# Substitutions in a nanobody against dihydroorotate dehydrogenase

The target was dihydroorotate dehydrogenase from Hyphomicrobiales.

Target sequence: MTTPDLIYKIATEAAYAPARHASAFAGMPIDAADGYIHFSTATQLAETLRLHFAGQSGLVILGVRTAGLGENLVWEASRGGALFPHLYGGPLPASAIAFEAKVDVAADGSCTLPEAVR

Starting nanobody, numbered sequentially: QVQLQESGGGLVQAGGSLRLSCAASGRTFSEYRMGWFRQAPGKEREFVATISAYRGRTYYTDSVKGRFTISRDNAKNTVYLQMNSLKPDDTAVYYCAASDGLGLDPASPSSYFYWGQGTQVTVSS

This is the structural model for those sequences.
Amino acid sequence: MTTPDLIYKIATEAAYAPARHASAFAGMPIDAADGYIHFSTATQLAETLRLHFAGQSGLVILGVRTAGLGENLVWEASRGGALFPHLYGGPLPASAIAFEAKVDVAADGSCTLPEAVR
Amino acid sequence: QVQLQESGGGLVQAGGSLRLSCAASGRTFSEYRMGWFRQAPGKEREFVATISAYRGRTYYTDSVKGRFTISRDNAKNTVYLQMNSLKPDDTAVYYCAASDGLGLDPASPSSYFYWGQGTQVTVSS
């Protein structure tokens, strides 16, 4: 498998807002509990939003460059047996964040992904 | 599809111990975050404990810390909940749950896709 240029983190706006003024983002409570930051690829993202975030607003999608994350970016089997990117070894460096985009997810789990998700 | 089946529930006196098991079938067990939730009559389902898919990290609700231990045996596709120093307030149906870990909060039922049928735990005073 070739490593994609970008991977994606879903966060709440409230949780991410302090990181805009910091050197790194620590992730969400699930990431702290697991000891690694969970991401999705572009092709995994819509299903992640539908399954976990139906009816939620106040979400942001962070586009994250895989270059420079090094050996701590590990691809491990998860939903459906597919490989998902997991970042071990600490917080997500702010320098790796290429963009952020707001998203709201309808009650049925549908949403429009930001055009930057590719 | 993943199917989950709890066992090990029963009646126990306060101060006693009980070990719950949850056997998983279907997909590889090692890929899933596993959790235990419980529901007492007339109350909402509440988080008890969770264990990560990788590295075995554990997280507990405050009322069970130091008394309950979640563990997993990937060779047997089984997650366990060891419950010590049981109290009447622990009386509930206990549910096993599984997830991919891509939600926001491991303590939320909405973070879990697959659920067992539940096993009754009754703690008498």

All structures and binding effects described here were computed rather than measured.

## Trial 1: F113R

The F113R variant was predicted to bind about as well as the running best, initially the starting design. In CDR3, Phe113 had rested against target Leu51, His52 and Arg79. Arginine kept the first two contacts, suggesting that an aromatic ring was dispensable here. Phe113 stayed.

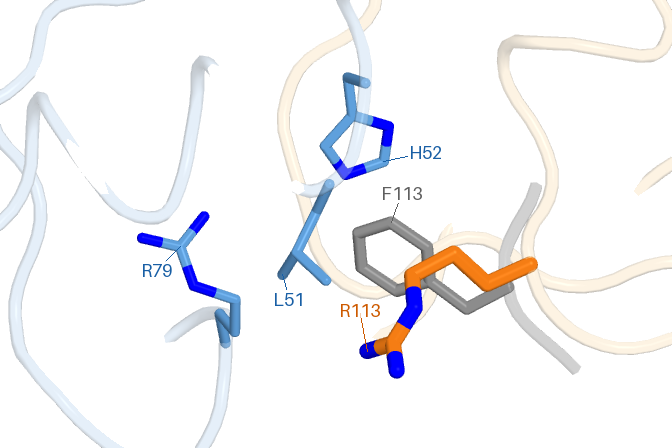
F113R with target Leu51, His52 and Arg79, showing the old side chain in gray, the new in orange and target residues in blue. Only one of the repeated predictions is pictured each time, with dashes for its possible hydrogen bonds; the discussion ignores those that don't recur across predictions.

## Trial 2: R57K

Against the running best, R57K came out roughly equivalent in predicted binding. Arg57 in CDR2 had hydrogen-bonded to the backbone of target Ala32 and leaned on Asp34. Lysine only grazed that stretch, so those contacts apparently contributed little in this pose. Arg57 was retained.

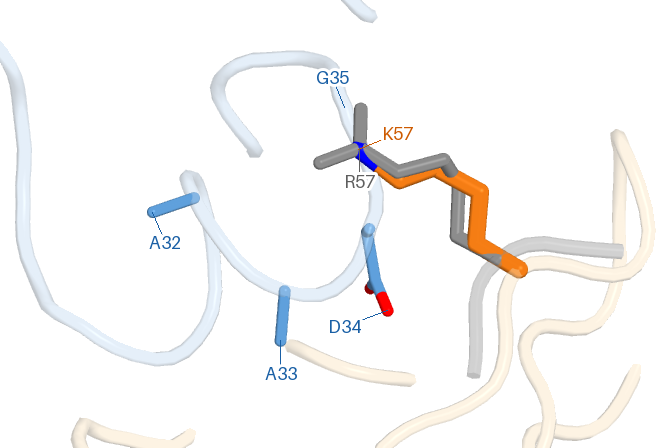
R57K beside target Ala32, Ala33, Asp34 and Gly35.

## Trial 3: S52Y

With S52Y, predicted affinity fell far below that of the running best. Ser52 in CDR2 had sat against target Asp34. The variant could not be placed reliably on the target, so crowding by the much larger tyrosine remained only a plausible explanation.

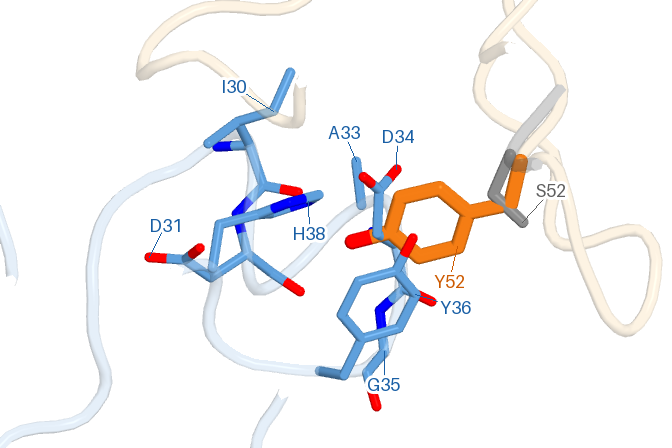
S52Y laid onto the earlier pose, near target Ile30, Asp34, Tyr36 and His38.

## Trial 4: Y54H

The prediction for Y54H was essentially unchanged from the running best. Tyr54 in CDR2 had contacted target Glu76 and His86 and hydrogen-bonded to the Ala77 backbone. Histidine lost only the His86 contact, and its smaller polar ring seemed an adequate stand-in. Tyr54 remained.

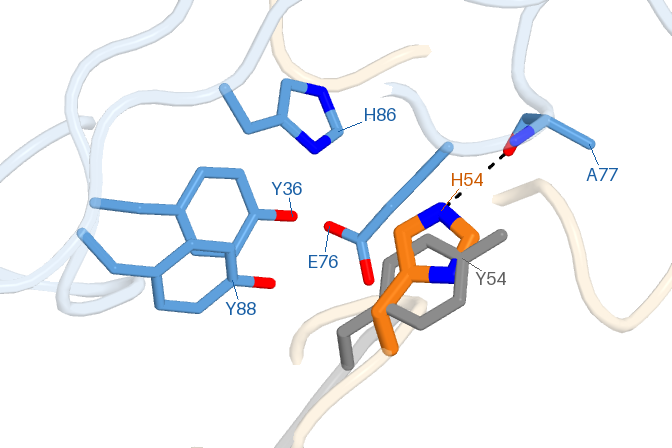
Y54H with target Glu76, Ala77 and His86.

## Trial 5: D105F

The D105F variant was expected to bind more tightly than the running best. Asp105 in CDR3 had merely brushed target Pro29 and Ile30, whereas phenylalanine packed against Thr12, Met28 and Pro29. A ring probably suited this largely nonpolar patch better than a carboxylate, which is costly to strip of water. Binder Leu104 also reached target Ala11, and binder Tyr54 reached target Tyr36. D105F was carried forward.

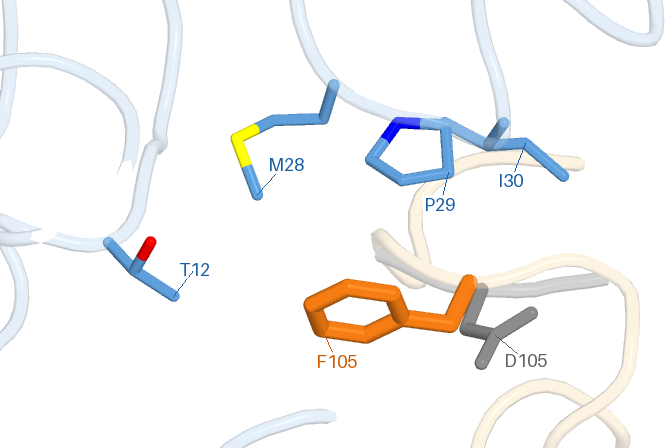
D105F with target Thr12, Met28, Pro29 and Ile30.

## Trial 6: L104M

Compared with the running best, L104M was worse in predicted binding. Leu104 in CDR3 had nestled against target Ala11, Met28 and Phe53, with a backbone hydrogen bond to Ile30. Methionine kept all of these and added Ile10 and Thr12, but binder Phe105 lost target Met28. The longer, more flexible chain may have disturbed its neighbor, so touching more residues brought no advantage.

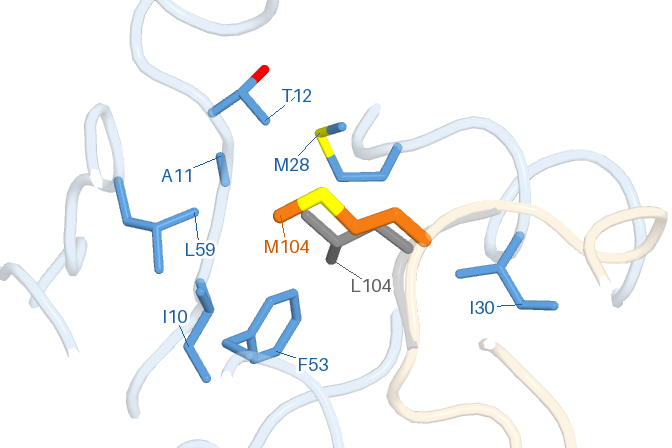
L104M among target Ile10, Ala11, Thr12, Met28, Ile30 and Phe53.

## Trial 7: F105Y

With F105Y, modelled affinity roughly matched that of the running best. Tyrosine preserved the ring's packing on target Met28 and Pro29 but gave up Thr12. Covering the first two residues seemed to be what mattered, with no evident gain from the hydroxyl. Phe105 was kept.

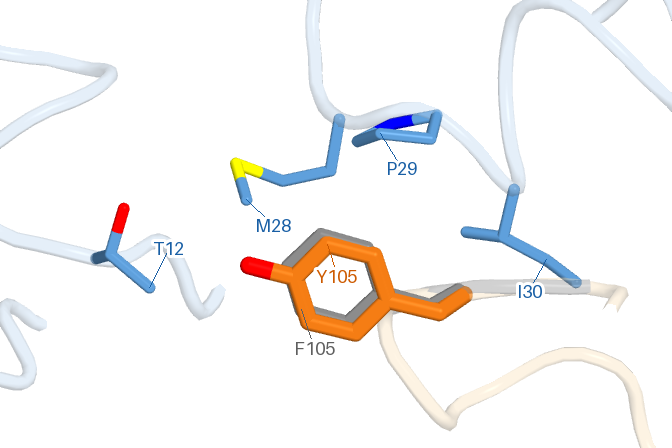
F105Y with target Thr12, Met28, Pro29 and Ile30.

## Trial 8: A53K

The prediction for A53K was an improvement on the running best. Ala53 in CDR2 had made no consistent contact, and lysine only skimmed target His52, but the nanobody shifted. Binder Tyr54 now lay against target Ser78 and Arg79, and binder Arg55 against target Glu76. Binder Glu31, Arg33 and Ser52 lost contact with target Ala77, Ile30 and Asp34, respectively. The lysine's own contacts did not explain the gain, which may have come from the rearrangement. A53K was carried forward.

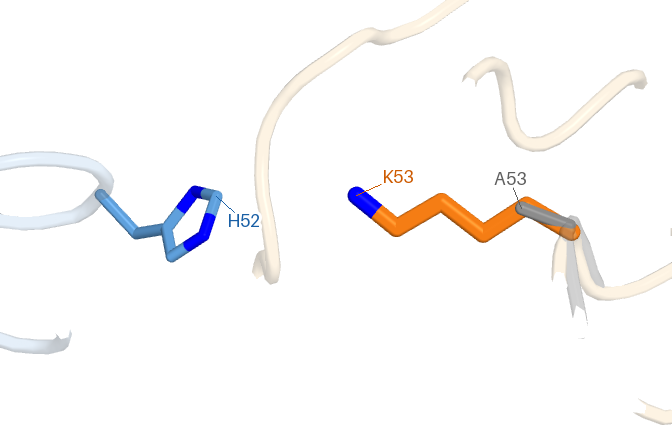
A53K near target His52, with the old binder laid onto the new pose.

## Trial 9: R33S

The R33S variant was predicted to bind far less tightly than the running best. Arg33 in CDR1 had formed a salt bridge with target Asp34, which the short, neutral serine could scarcely reach. The pose moved, and binder Tyr54 and Arg55 lost their recently acquired packing. The salt bridge may have helped hold that arrangement.

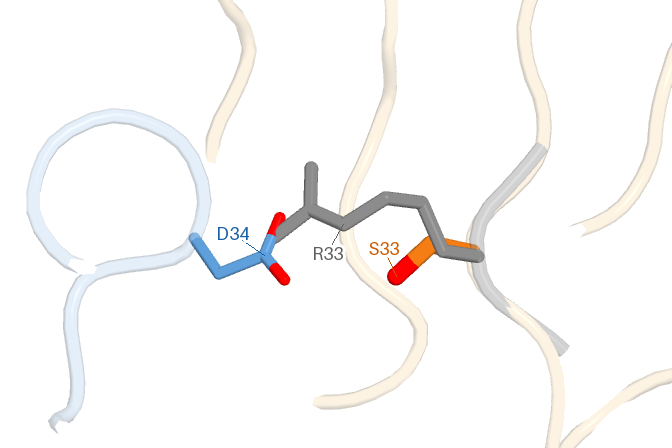
R33S near target Asp34, with the old binder laid onto the new pose.

## Trial 10: G101S

Relative to the running best, G101S was far worse in predicted binding. Gly101 in CDR3 had lightly touched target His52. Serine made a backbone hydrogen bond to target His38, but the nanobody shifted, separating binder Tyr54 from target Ser78 and Arg79, and binder Arg55 from target Glu76. The loop may have needed glycine's small size or backbone freedom.

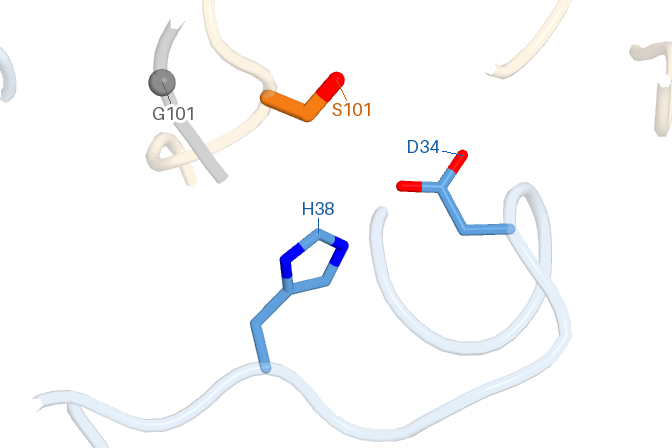
G101S near target Asp34 and His38, with the old binder laid onto the new pose.

## Trial 11: D100E

With D100E, computed affinity dropped far below that of the running best. In the current pose, Asp100 in CDR3 made only glancing contact with target His52, as did glutamate, so direct contacts did not explain the loss. Elsewhere, some contacts formed, while binder Tyr54, Arg55 and Leu102 lost packing on target Arg79, Glu76 and His52, respectively. The extra methylene may have unsettled the loop.

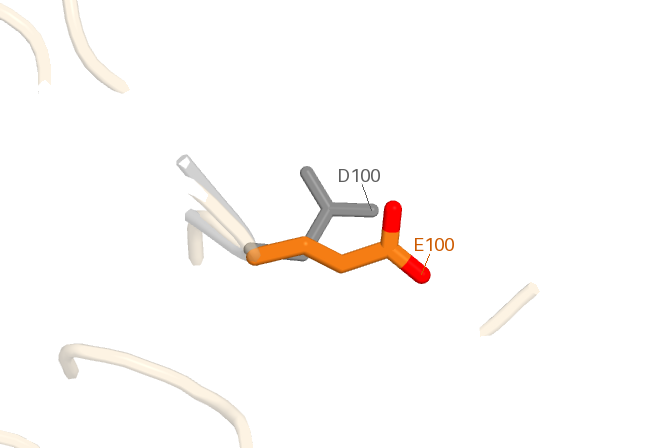
D100E with the old binder laid onto the new pose and no target residue close enough to draw.

## Trial 12: L102F

The binding prediction for L102F improved on the running best. Leu102 in CDR3 had packed against target His52 and hydrogen-bonded to it through the backbone. Phenylalanine kept both interactions and extended to Ile30, His38 and Phe53, apparently filling a site lined with rings and nonpolar groups. Binder Arg55 also gained hydrogen bonds to target Tyr36, Ser78 and the Ala77 backbone. L102F was carried forward.

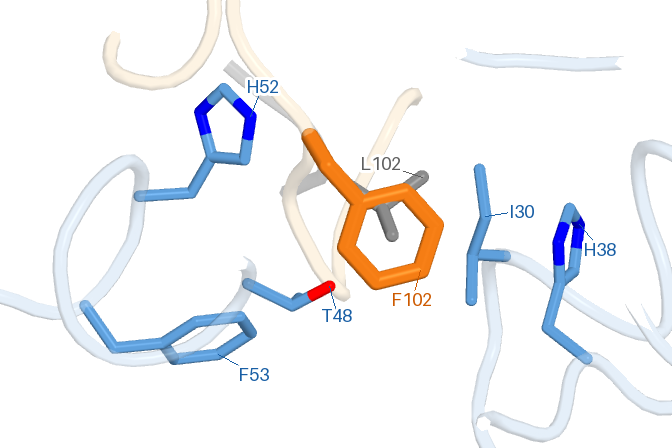
L102F among target Ile30, His38, His52 and Phe53.

## Trial 13: F102I

The F102I variant was expected to bind less tightly than the running best. Like leucine before it, isoleucine held on to target His52 without reaching Ile30, His38 or Phe53. Hydrophobicity alone seemed insufficient without the ring's size and flat shape.

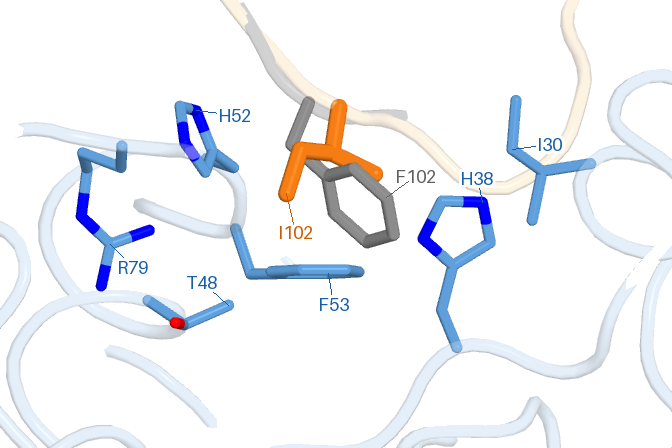
F102I among target Ile30, His38, His52 and Phe53.

## Trial 14: R33K

Against the running best, R33K was far worse in predicted binding. Lysine preserved the salt bridge to target Asp34 and added contact with Ile30. However, the pose changed: binder Tyr54 left target Ser78, and binder Arg55 lost its hydrogen bond to target Tyr36 and its packing on Glu76. Taken with R33S, this suggested that arginine's reach and guanidinium geometry mattered beyond its charge.

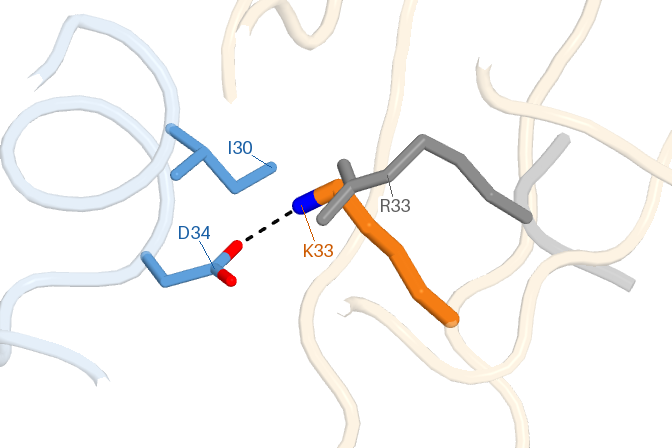
R33K with target Ile30 and Asp34.

## Trial 15: Y54R

With Y54R, predicted affinity was much lower than that of the running best. Tyr54 had packed against target Ser78 and hydrogen-bonded to the Arg79 backbone. Arginine instead engaged target Tyr36, Glu76 and the Ala77 backbone, including a salt bridge to Glu76, while binder Arg55 lost contacts with those same residues. The adjacent arginines probably competed, a problem that histidine, tested in the earlier pose, would have been less likely to cause.

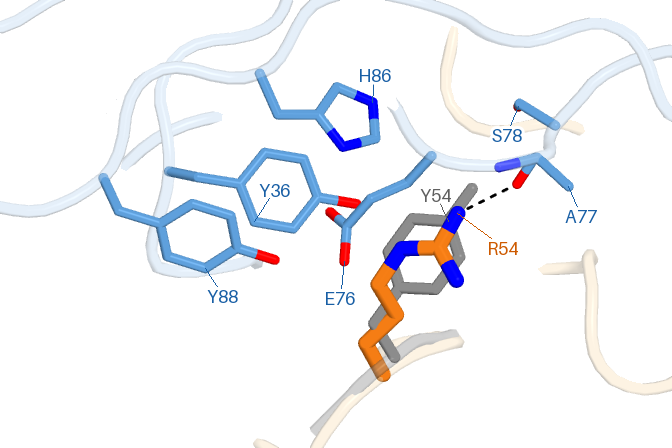
Y54R near target Tyr36, Glu76, Ala77 and Ser78, with the old binder laid onto the new pose.

## Trial 16: F102S

The binding prediction for F102S was greatly weakened relative to the running best. Serine still touched target His52 and hydrogen-bonded to Arg79, but the ring's contacts with Ile30, His38 and Phe53 vanished. Binder Tyr54 and Arg55 lost contacts too. A small polar group evidently could not make up for the missing packing.

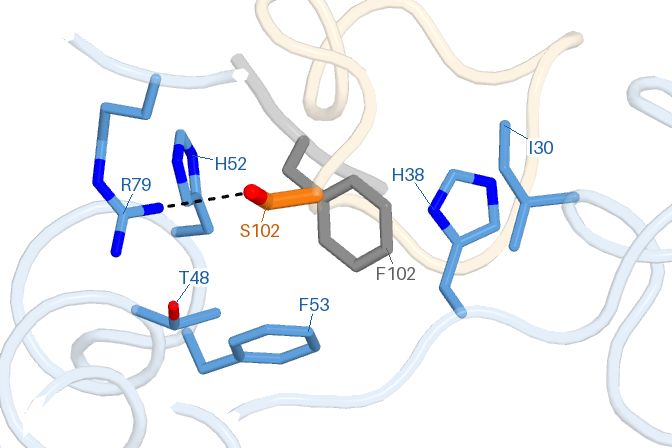
F102S with target Ile30, His38, His52, Phe53 and Arg79.

## Trial 17: F102Q

The F102Q variant was predicted to bind far less tightly than the running best. Glutamine lay against target His52 and Phe84 and hydrogen-bonded to Ser78, abandoning Ile30, His38 and Phe53 as the nanobody shifted. Both polar replacements thus suffered large losses, consistent with a site that preferred nonpolar bulk.

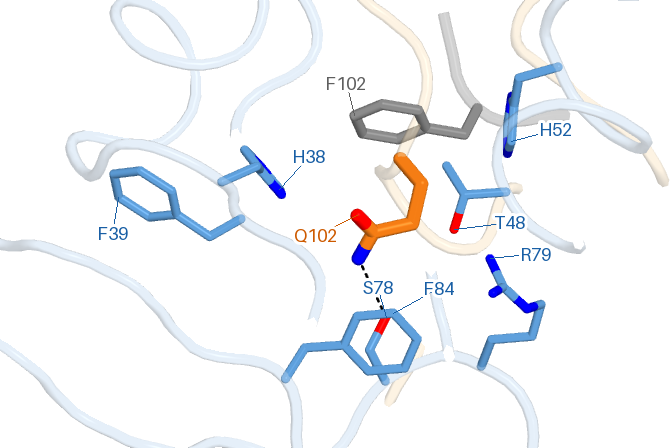
F102Q with target His38, His52, Phe53, Ser78 and Phe84.

## The final design and what the target wants

The best design combined D105F, A53K and L102F. It was predicted to bind far better than the starting nanobody, with a confidently modelled interface.

Final sequence: QVQLQESGGGLVQAGGSLRLSCAASGRTFSEYRMGWFRQAPGKEREFVATISKYRGRTYYTDSVKGRFTISRDNAKNTVYLQMNSLKPDDTAVYYCAASDGFGLFPASPSSYFYWGQGTQVTVSS

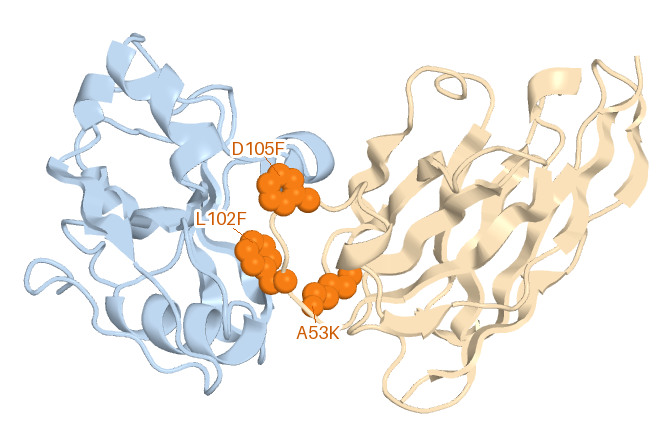
The final complex, with the target in pale blue, the binder in pale orange and side chains that differ from the start as orange spheres.

The predictions favored a nonpolar CDR3 surface. Binder position 102 did best with phenylalanine against target Ile30, His38, His52 and Phe53. Position 104 preferred leucine to methionine, and position 105 accepted either phenylalanine or tyrosine over target Met28 and Pro29.

Alongside this, they favored a largely polar network: binder Arg33 paired with target Asp34, binder Tyr54 against target Ser78 and Arg79, and binder Arg55, never itself substituted, engaging target Tyr36 and Glu76 through Ser78. Binder Lys53, Asp100 and Gly101 were preferred despite little direct contact, perhaps because they supported the pose. Positions 57 and 113 tolerated the substitutions tried, though only in the earlier pose.

The predictions argued against tyrosine's bulk at binder position 52, arginine at 54, smaller or polar residues at 102, and even conservative changes at 33, 100 and 101. A new hydrogen bond or salt bridge was not enough when the surrounding contacts were lost.